# Editing a nanobody against a Marinobacter STAS domain-containing protein

The starting design was a 125-residue nanobody, modelled with its CDR2 and CDR3 loops lying against a largely helical surface and an adjacent strand of the target, a STAS domain-containing protein from Marinobacter.

Target sequence: MDGYGQGTGSGQEGGSVVTGQAQAQAVNAAGDSLPTFQLAPELLDRDVLALRKLGEGFLAEQGGSACRMDLAGIDRASSVLVSLMLCWKRQAEKQGAALEFTGVSDRLVDLARMGSVADYLGLVG

Starting nanobody sequence: QVQLQESGGGTVQPGGSLKLSCSAAPESFSSFKYVGWFRQAPGQEREFVAGIFVSVGFTYYADSVKGRFTISRDNAMNAVYLQMNSVKAEDTAVYYCAASRLWKYSTTESGFDYWGQGTQVTVSS

Predicted starting complex, target first:
């Protein structure tokens, strides 16, 4: 019987929009408002094609605007992931968009270097 | 301030069909990136059913409902739907609408910040 009533309402984000009048929007913090696609490790593991198409859809929504893909949730390196990043970088270039990858692990950077694509992906360092 | 409200629940015979709706107020779904349906049977944890990235229309389904359920949204982003076809006794549950402002795929409760109150679906012969 549990779960039919209101037992599930307590965990919601309060529906409250952070609209505090008390201060200007944090738009003064440059760069933090870039549209960001957060890669989900579960799609990388289970459905690479779906992950590829989702990244393509994200980029299409941005048009020529600068945007970001965040890999912070992915704690391993794979050649499949490097291939996805290459596909997305090429699409961003065709759209005239600046695409930035963040949260990239050292192991993934190393793998991109072995494939001689780290500079192209912006993974220098 | 944003409230999600499910409707369309009820009793349906095995093999039948039912369409659930979710509305967002005071805003429409155009301010959200990802919307999902979850369900919870008595004594079970809430489980992912289907999700949609609303601006691009890409959809994802739990294996247990793939081919039988369809998630969609209207063109004006006023509602998200779950069309349930060929329903089975195991589909009996409270169904919840959930939404996120992030470009982030998720099949877990923690991926969603906004939740509705739920609507009961009962499949009975």
């Amino acid at each position: 019987m549990d779960g039919y009533g209101q037992g599930t309402g307590s965990g919601q984000e309060g529906g409250s929009v952070v609209t505090g009048q008390a201060q200007a929007q944090a738009v003064n913090a440059a760069g933090d408002s870039l549209p960001t696609f957060q890669l989900a490790p579960e799609l990388l593991d289970r459905d690479v094609l779906a992950l590829r198409k989702l990244g393509e859809g994200f980029l299409a929504e941005q048009g020529g605007s600068a945007c970001r893909m965040d890999l912070a949730g992915i704690d391993r390196a794979s050649s499949v992931l490097v291939s996805l990043m290459l596909c997305w970088k090429r699409q961003a270039e065709k759209q005239g968009a600046a695409l930035e990858f963040t949260g990239v692990s050292d192991r993934l950077v190393d793998l991109a270097r072995m494939g001689s694509v780290a500079d192209y992906l912006g993974l220098v360092g | 301030q944003v409230q999600l409200q499910e409707s369309g629940g009820g009793t349906v015979q095995p093999g039948g069909s039912l369409k659930l709706s979710c509305s967002a107020a005071p805003e429409s779904f155009s301010s959200f990136k990802y919307v999902g349906w979850f369900r919870q049977a008595p004594g079970q944890e809430r489980e992912f059913v289907a999700g949609i990235f609303v601006s691009v229309g890409f959809t994802y389904y739990a294996d247990s409902v793939k081919g039988r359920f369809t998630i969609s949204r209207d063109n004006a982003m006023n509602a998200v739907y779950l069309q349930m076809n060929s329903v089975k006794a195991e589909d009996t549950a409270v169904y919840y609408c959930a939404a996120s402002r992030l470009w982030k795929y998720s099949t877990t409760e923690s991926g969603f910040d906004y939740w509705g109150q739920g609507t009961q679906v009962t499949v009975s012969s």

Residues were numbered sequentially along each chain, not by an antibody scheme. In CDR2, binder F53 rested on target L54, binder V56 on target G57, and binder F58 on target K53 and L54. In CDR3, W103 lay against target F37, L54, F58 and E61 and shared a backbone hydrogen bond with target Q38. Binder K104 also touched Q38, while binder Y105 covered target A40, E42 and L43. Target E61 formed hydrogen bonds with binder S55 and W103 and a salt bridge with K33 of CDR1.

All structures and binding effects were computed rather than measured, and could be mistaken. Each mutant was made by editing the best binder so far, called the current lead, and was compared with it.

1. Following S55N+K104Q, the binder was predicted to bind about as strongly as before. Asparagine kept serine's hydrogen bond to target E61 and also leaned against it, while glutamine kept the contact with target Q38 and added a hydrogen bond. Both amides suited these polar partners, but the pose shifted without a clear gain, and the starting design was retained.

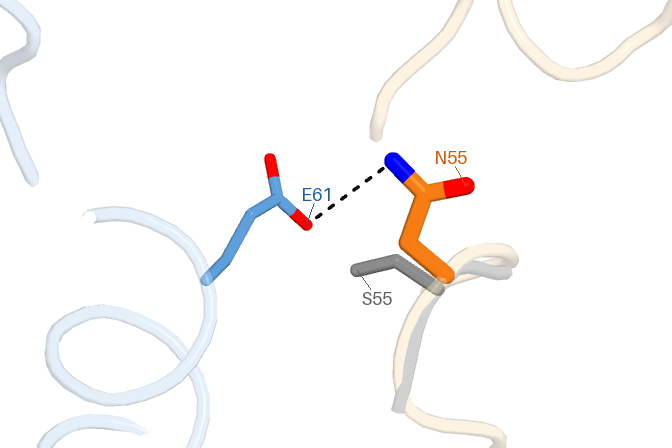
S55N near target E61, with the old binder overlaid on the new pose and, as in all close-ups, the old side chain gray, the new one orange and target residues blue. Only one of the repeated predictions is pictured each time, with dashes for its possible hydrogen bonds; the text follows the consensus of the predictions, so the two can differ.

2. In this binder, F53V sharply reduced predicted binding. Phenylalanine had made a hydrophobic contact with target L54, whereas the mutant could not be placed with confidence. The short, branched valine may have been unable to replace the reach and flat surface of the ring.

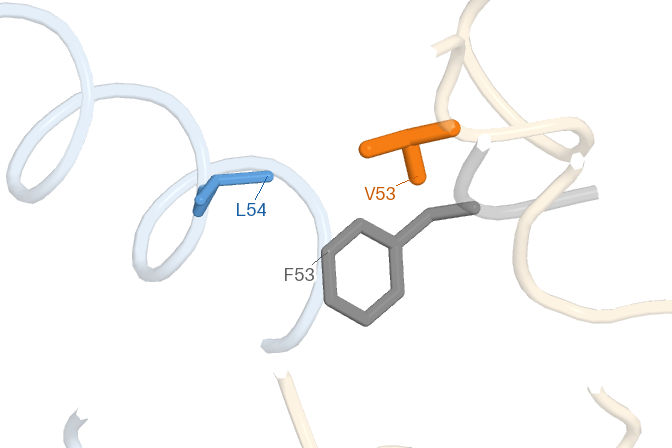
F53V beside target L54.

3. The model suggested that K33T left affinity higher than before. Lysine's salt bridge to target E61 disappeared, threonine made no stable target contact, and the binder adopted a different pose. The salt bridge thus appeared dispensable, although the local contacts did not explain the gain. This mutant became the current lead.

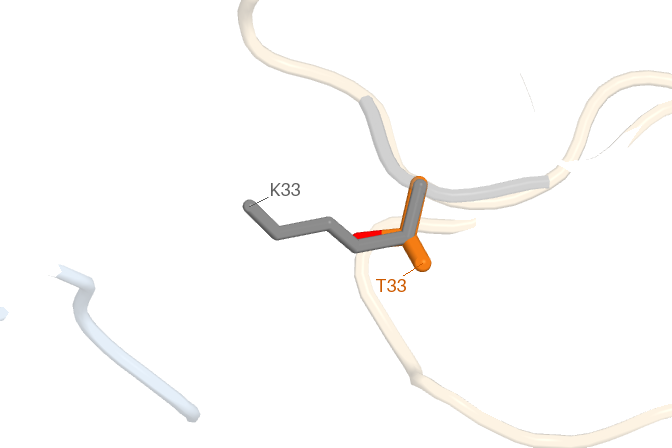
K33T, with the old binder overlaid on the new pose and no target residue near enough to be drawn.

4. Against the target, the V56N mutant was predicted to perform far worse than the current lead. Valine had sat against target G57, and no reliable pose emerged with asparagine. Glycine leaves an open patch on a helix, which probably suited a nonpolar side chain better than an amide needing hydrogen-bond partners.

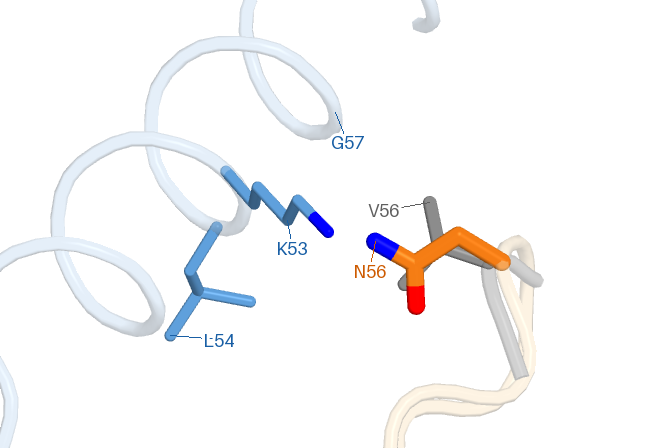
V56N overlaid on the earlier pose, near target K53, L54 and G57.

5. Under Y60L+R101K+L102G, computed affinity went down steeply. In a different pose, binder position 60 exchanged its contact with hydrophobic target L43 for one with charged E42, a poorer match for leucine. Positions 101 and 102 lost their glancing contacts with target Y4 and Q38, respectively. Glycine may also have loosened CDR3, but the three effects could not be separated.

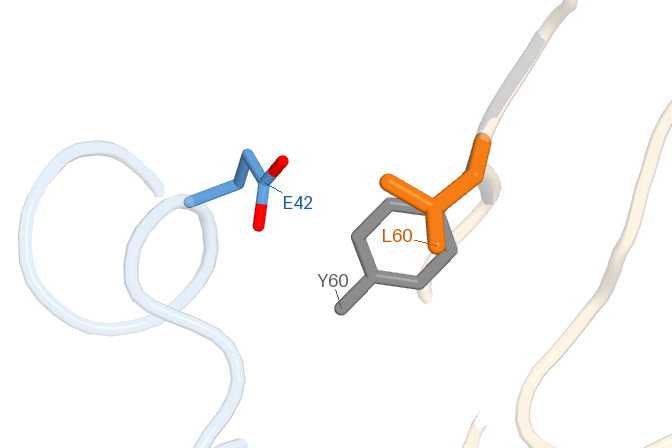
Y60L near target E42, with the old binder overlaid on the new pose.

6. Following F53N+R101Y, the binder was expected to bind much more weakly. Binder F53 had rested on target L54 and binder R101 had only grazed target Y4; the mutant had no dependable pose. Placing a polar amide opposite leucine was a plausible cause, though the tyrosine could have contributed.

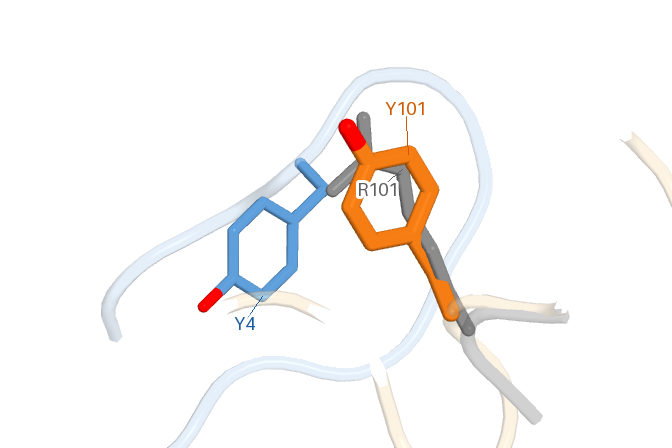
R101Y overlaid on the earlier pose, near target Y4.

7. In this binder, F53M+S55N+Y105R greatly reduced modelled binding. The original residues had engaged target L54, E61 and the patch of A40, E42 and L43, respectively, and no convincing pose remained. Because S55N had been tolerated in the first mutant, suspicion fell on the loss of two aromatic rings, one of them to a charged side chain.

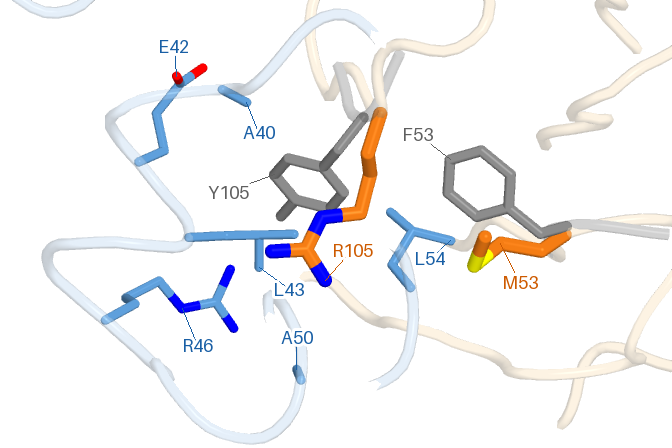
Y105R and F53M overlaid on the earlier pose, with target A40, E42, L43, R46, A50 and L54.

8. The model suggested that F53H+L102I+Y105F left affinity far lower than before. The pose changed, and histidine merely brushed target L54 and E61, where phenylalanine had pressed against L54. Binder position 102 lost its faint contact with target Q38, and the ring at 105 moved from target A40, E42 and L43 to L43 and L54. Histidine's polarity may have been costly, but that edit was not isolated.

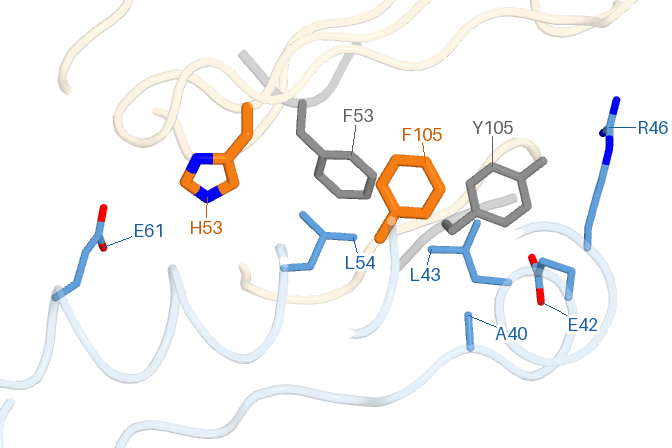
Y105F and F53H with target A40, E42, L43, R46, L54 and E61.

9. Against the target, the F53L mutant performed far worse in the model than the current lead. In a different pose, leucine contacted target L43 instead of L54. Together with F53V, this suggested that hydrophobicity alone was insufficient at binder position 53 and that the size or shape of the phenyl ring mattered.

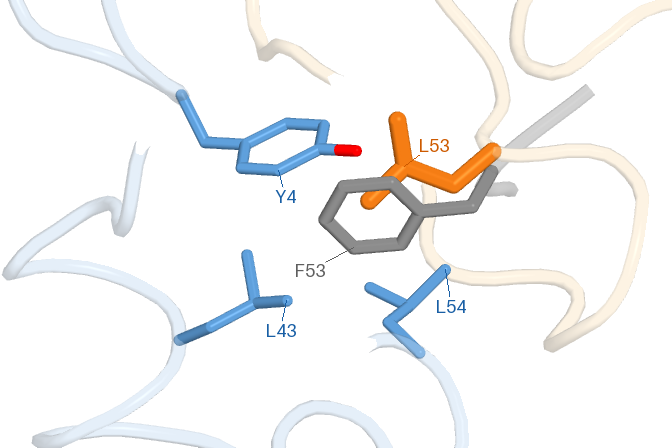
F53L with target Y4, L43 and L54.

10. Under W103Y, predicted affinity fell markedly. In the current lead, tryptophan lay against target F37, L54, G57, F58 and E61, its backbone bonded to that of Q38. With tyrosine, the binder's placement was uncertain. Aromatic character was evidently not enough, and the hydroxyl may have been poorly accommodated in this mostly nonpolar site.

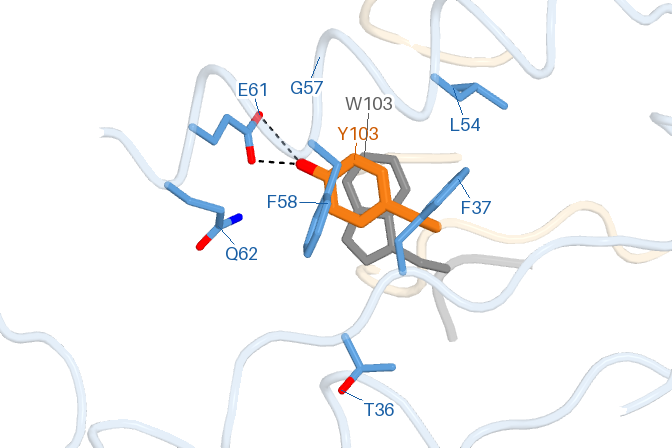
W103Y among target T36, F37, L54, G57, F58, E61 and Q62.

11. Following W103V, the binder was predicted to bind far more weakly. No trustworthy pose replaced the one in which tryptophan spanned the target's strand and helix. Valine, although hydrophobic, was probably too small to reach target F37, L54 and F58 together.

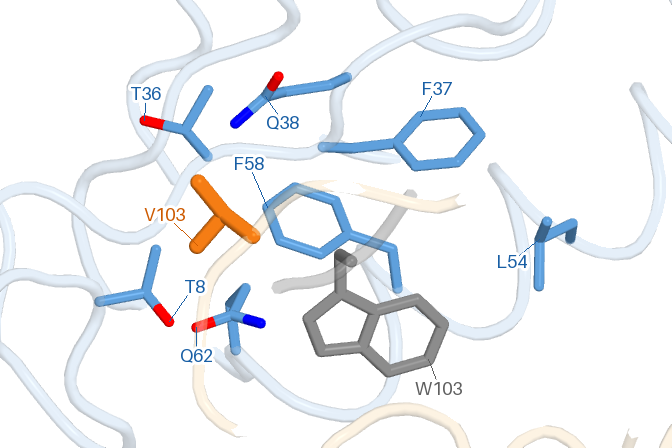
W103V overlaid on the earlier pose, with target residues including F37, Q38, L54 and F58.

12. In this binder, S55E+V56N+W103M severely reduced computed binding. The edits altered the hydrogen-bond partner of target E61, the contact on target G57 and the ring beside target F37, and the binder found no secure pose. V56N had been very damaging alone and might have sufficed. Repulsion between the new glutamate and E61, or methionine's flexibility, could have added to the loss.

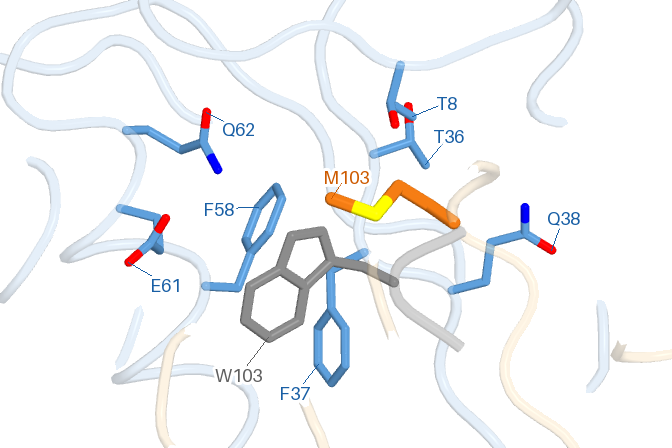
W103M overlaid on the earlier pose, with target residues including F37, Q38, F58 and E61.

13. The model suggested that W103Y+K104S left affinity much lower than before. Tryptophan had occupied the hydrophobic site and lysine had lain along target Q38, but the mutant could not be positioned reliably. The result matched W103Y alone, so serine provided no rescue and its own effect remained unknown.

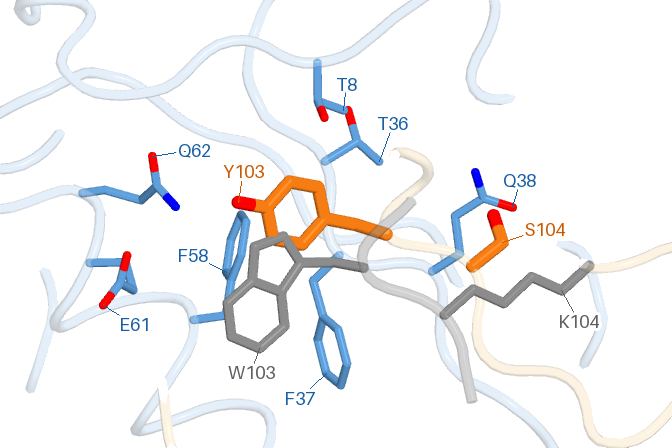
W103Y+K104S overlaid on the earlier pose, with target residues including F37, Q38, F58 and E61.

14. Against the target, the Y105F+T107S mutant was predicted to outperform the current lead. Phenylalanine kept tyrosine's contacts with target E42 and L43 but not A40. Serine hydrogen-bonded to E42 through both backbone and side chain, where threonine had made no lasting contact. As the pose shifted, binder V56, F58 and Y60 gained contacts with target E61, A50 and D47, respectively. The new bonds and broader CDR2 packing plausibly explained the gain, though neither edit could be credited alone. Both were carried forward with K33T.

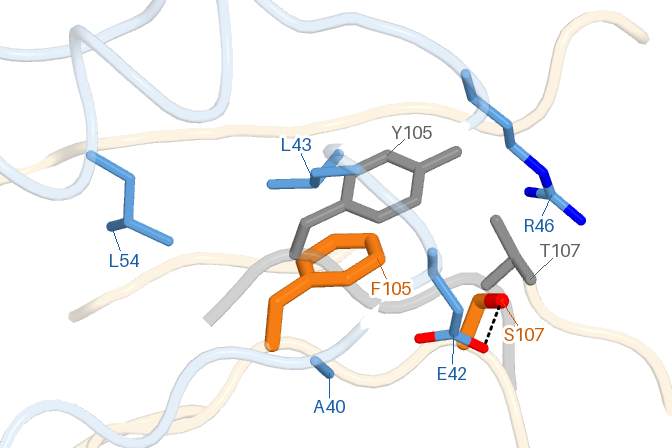
Y105F+T107S with target A40, E42, L43, R46 and L54.

15. Under G57D+S106T, expected affinity went down. Binder position 57 made no persistent target contact before or after, and position 106 still only skimmed target E42. The pose shifted, however, and binder V56 lost its contact with target E61 while binder S107 lost a hydrogen bond to E42. The cost therefore seemed indirect, and the edits were dropped.

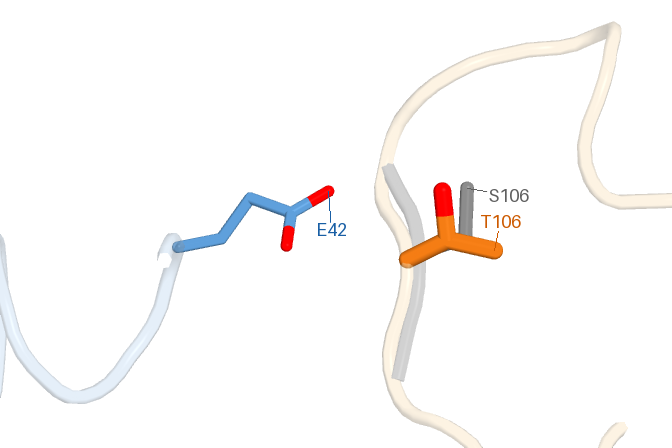
S106T near target E42, with the old binder overlaid on the new pose.

16. Following S31K+T33K+W103F, the binder was predicted to bind more strongly. In a shifted pose, phenylalanine preserved tryptophan's packing against target F37, L54 and F58 and the backbone bond to Q38, while giving up a hydrogen bond to E61. Neither CDR1 position held a stable target contact before or after, so restoring K33 did not restore its salt bridge. The contacts did not explain the improvement or assign it to one edit. This mutant became the current lead.

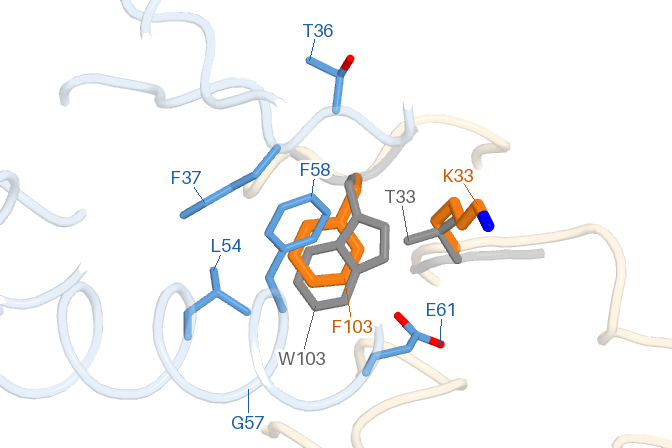
W103F and T33K with target T36, F37, L54, G57, F58 and E61.

17. In this binder, F58Q+F103V drastically reduced predicted binding. Binder F58 had covered target A50, K53 and L54, and binder F103 had met target F37, L54 and F58. Without these rings, no credible pose was found. Lost hydrophobic packing was the likely reason, but valine at 103 had already fared poorly alone, leaving the share of F58Q unresolved.

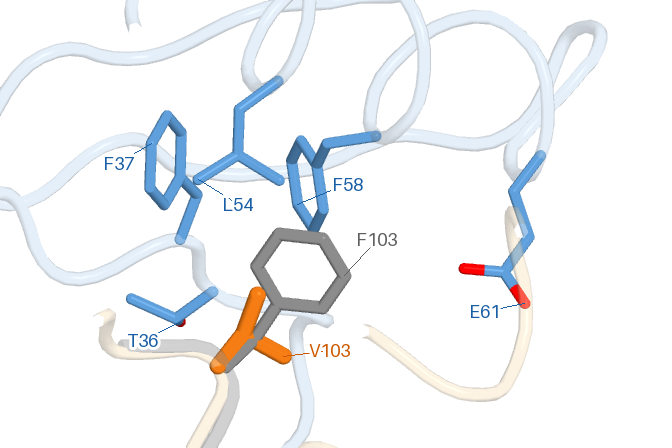
F103V overlaid on the earlier pose, with target T36, F37, L54, F58 and E61.

The best design overall was mutant 16, which was predicted to bind far better than the starting design. It carried S31K+W103F+Y105F+T107S, position 33 having returned to lysine, and its interface was modelled with confidence.

Final nanobody sequence: QVQLQESGGGTVQPGGSLKLSCSAAPESFSKFKYVGWFRQAPGQEREFVAGIFVSVGFTYYADSVKGRFTISRDNAMNAVYLQMNSVKAEDTAVYYCAASRLFKFSSTESGFDYWGQGTQVTVSS

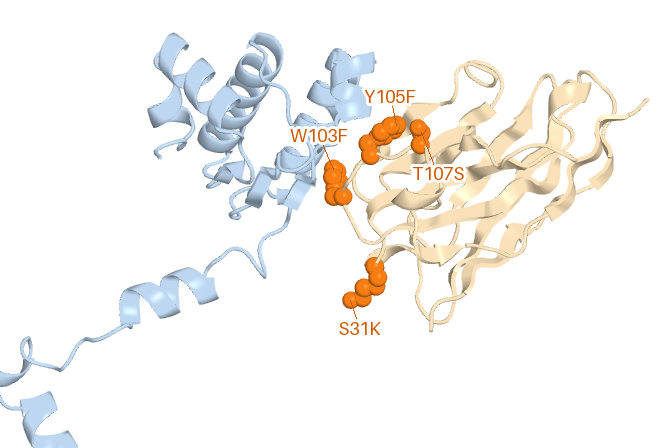
The final complex, with the target pale blue, the binder pale orange and the side chains that differ from the start shown as orange spheres.

Taken together, the predictions favored aromatic packing around target L54, supplied by binder F53, F58 and F103. Position 53 appeared to need phenylalanine, since every mutant that replaced it fared far worse. Position 103 accepted tryptophan or phenylalanine against target F37 and F58, with its backbone bonded to target Q38. Binder F58 was never edited alone, so its importance was inferred mainly from its contacts.

Around this core, the favored design placed nonpolar V56 against target G57, and the rings of binder Y60 and F105 against target L43. Small hydroxyl side chains, binder S55 and S107, bonded to target E61 and E42, respectively, while binder K104 lay along target Q38 and A40. A salt bridge to E61 was not required. The predictions argued against aliphatic or polar replacements at binder position 53, asparagine at 56, and tyrosine or valine at 103, and suggested caution with peripheral edits that could move the binder off its existing contacts.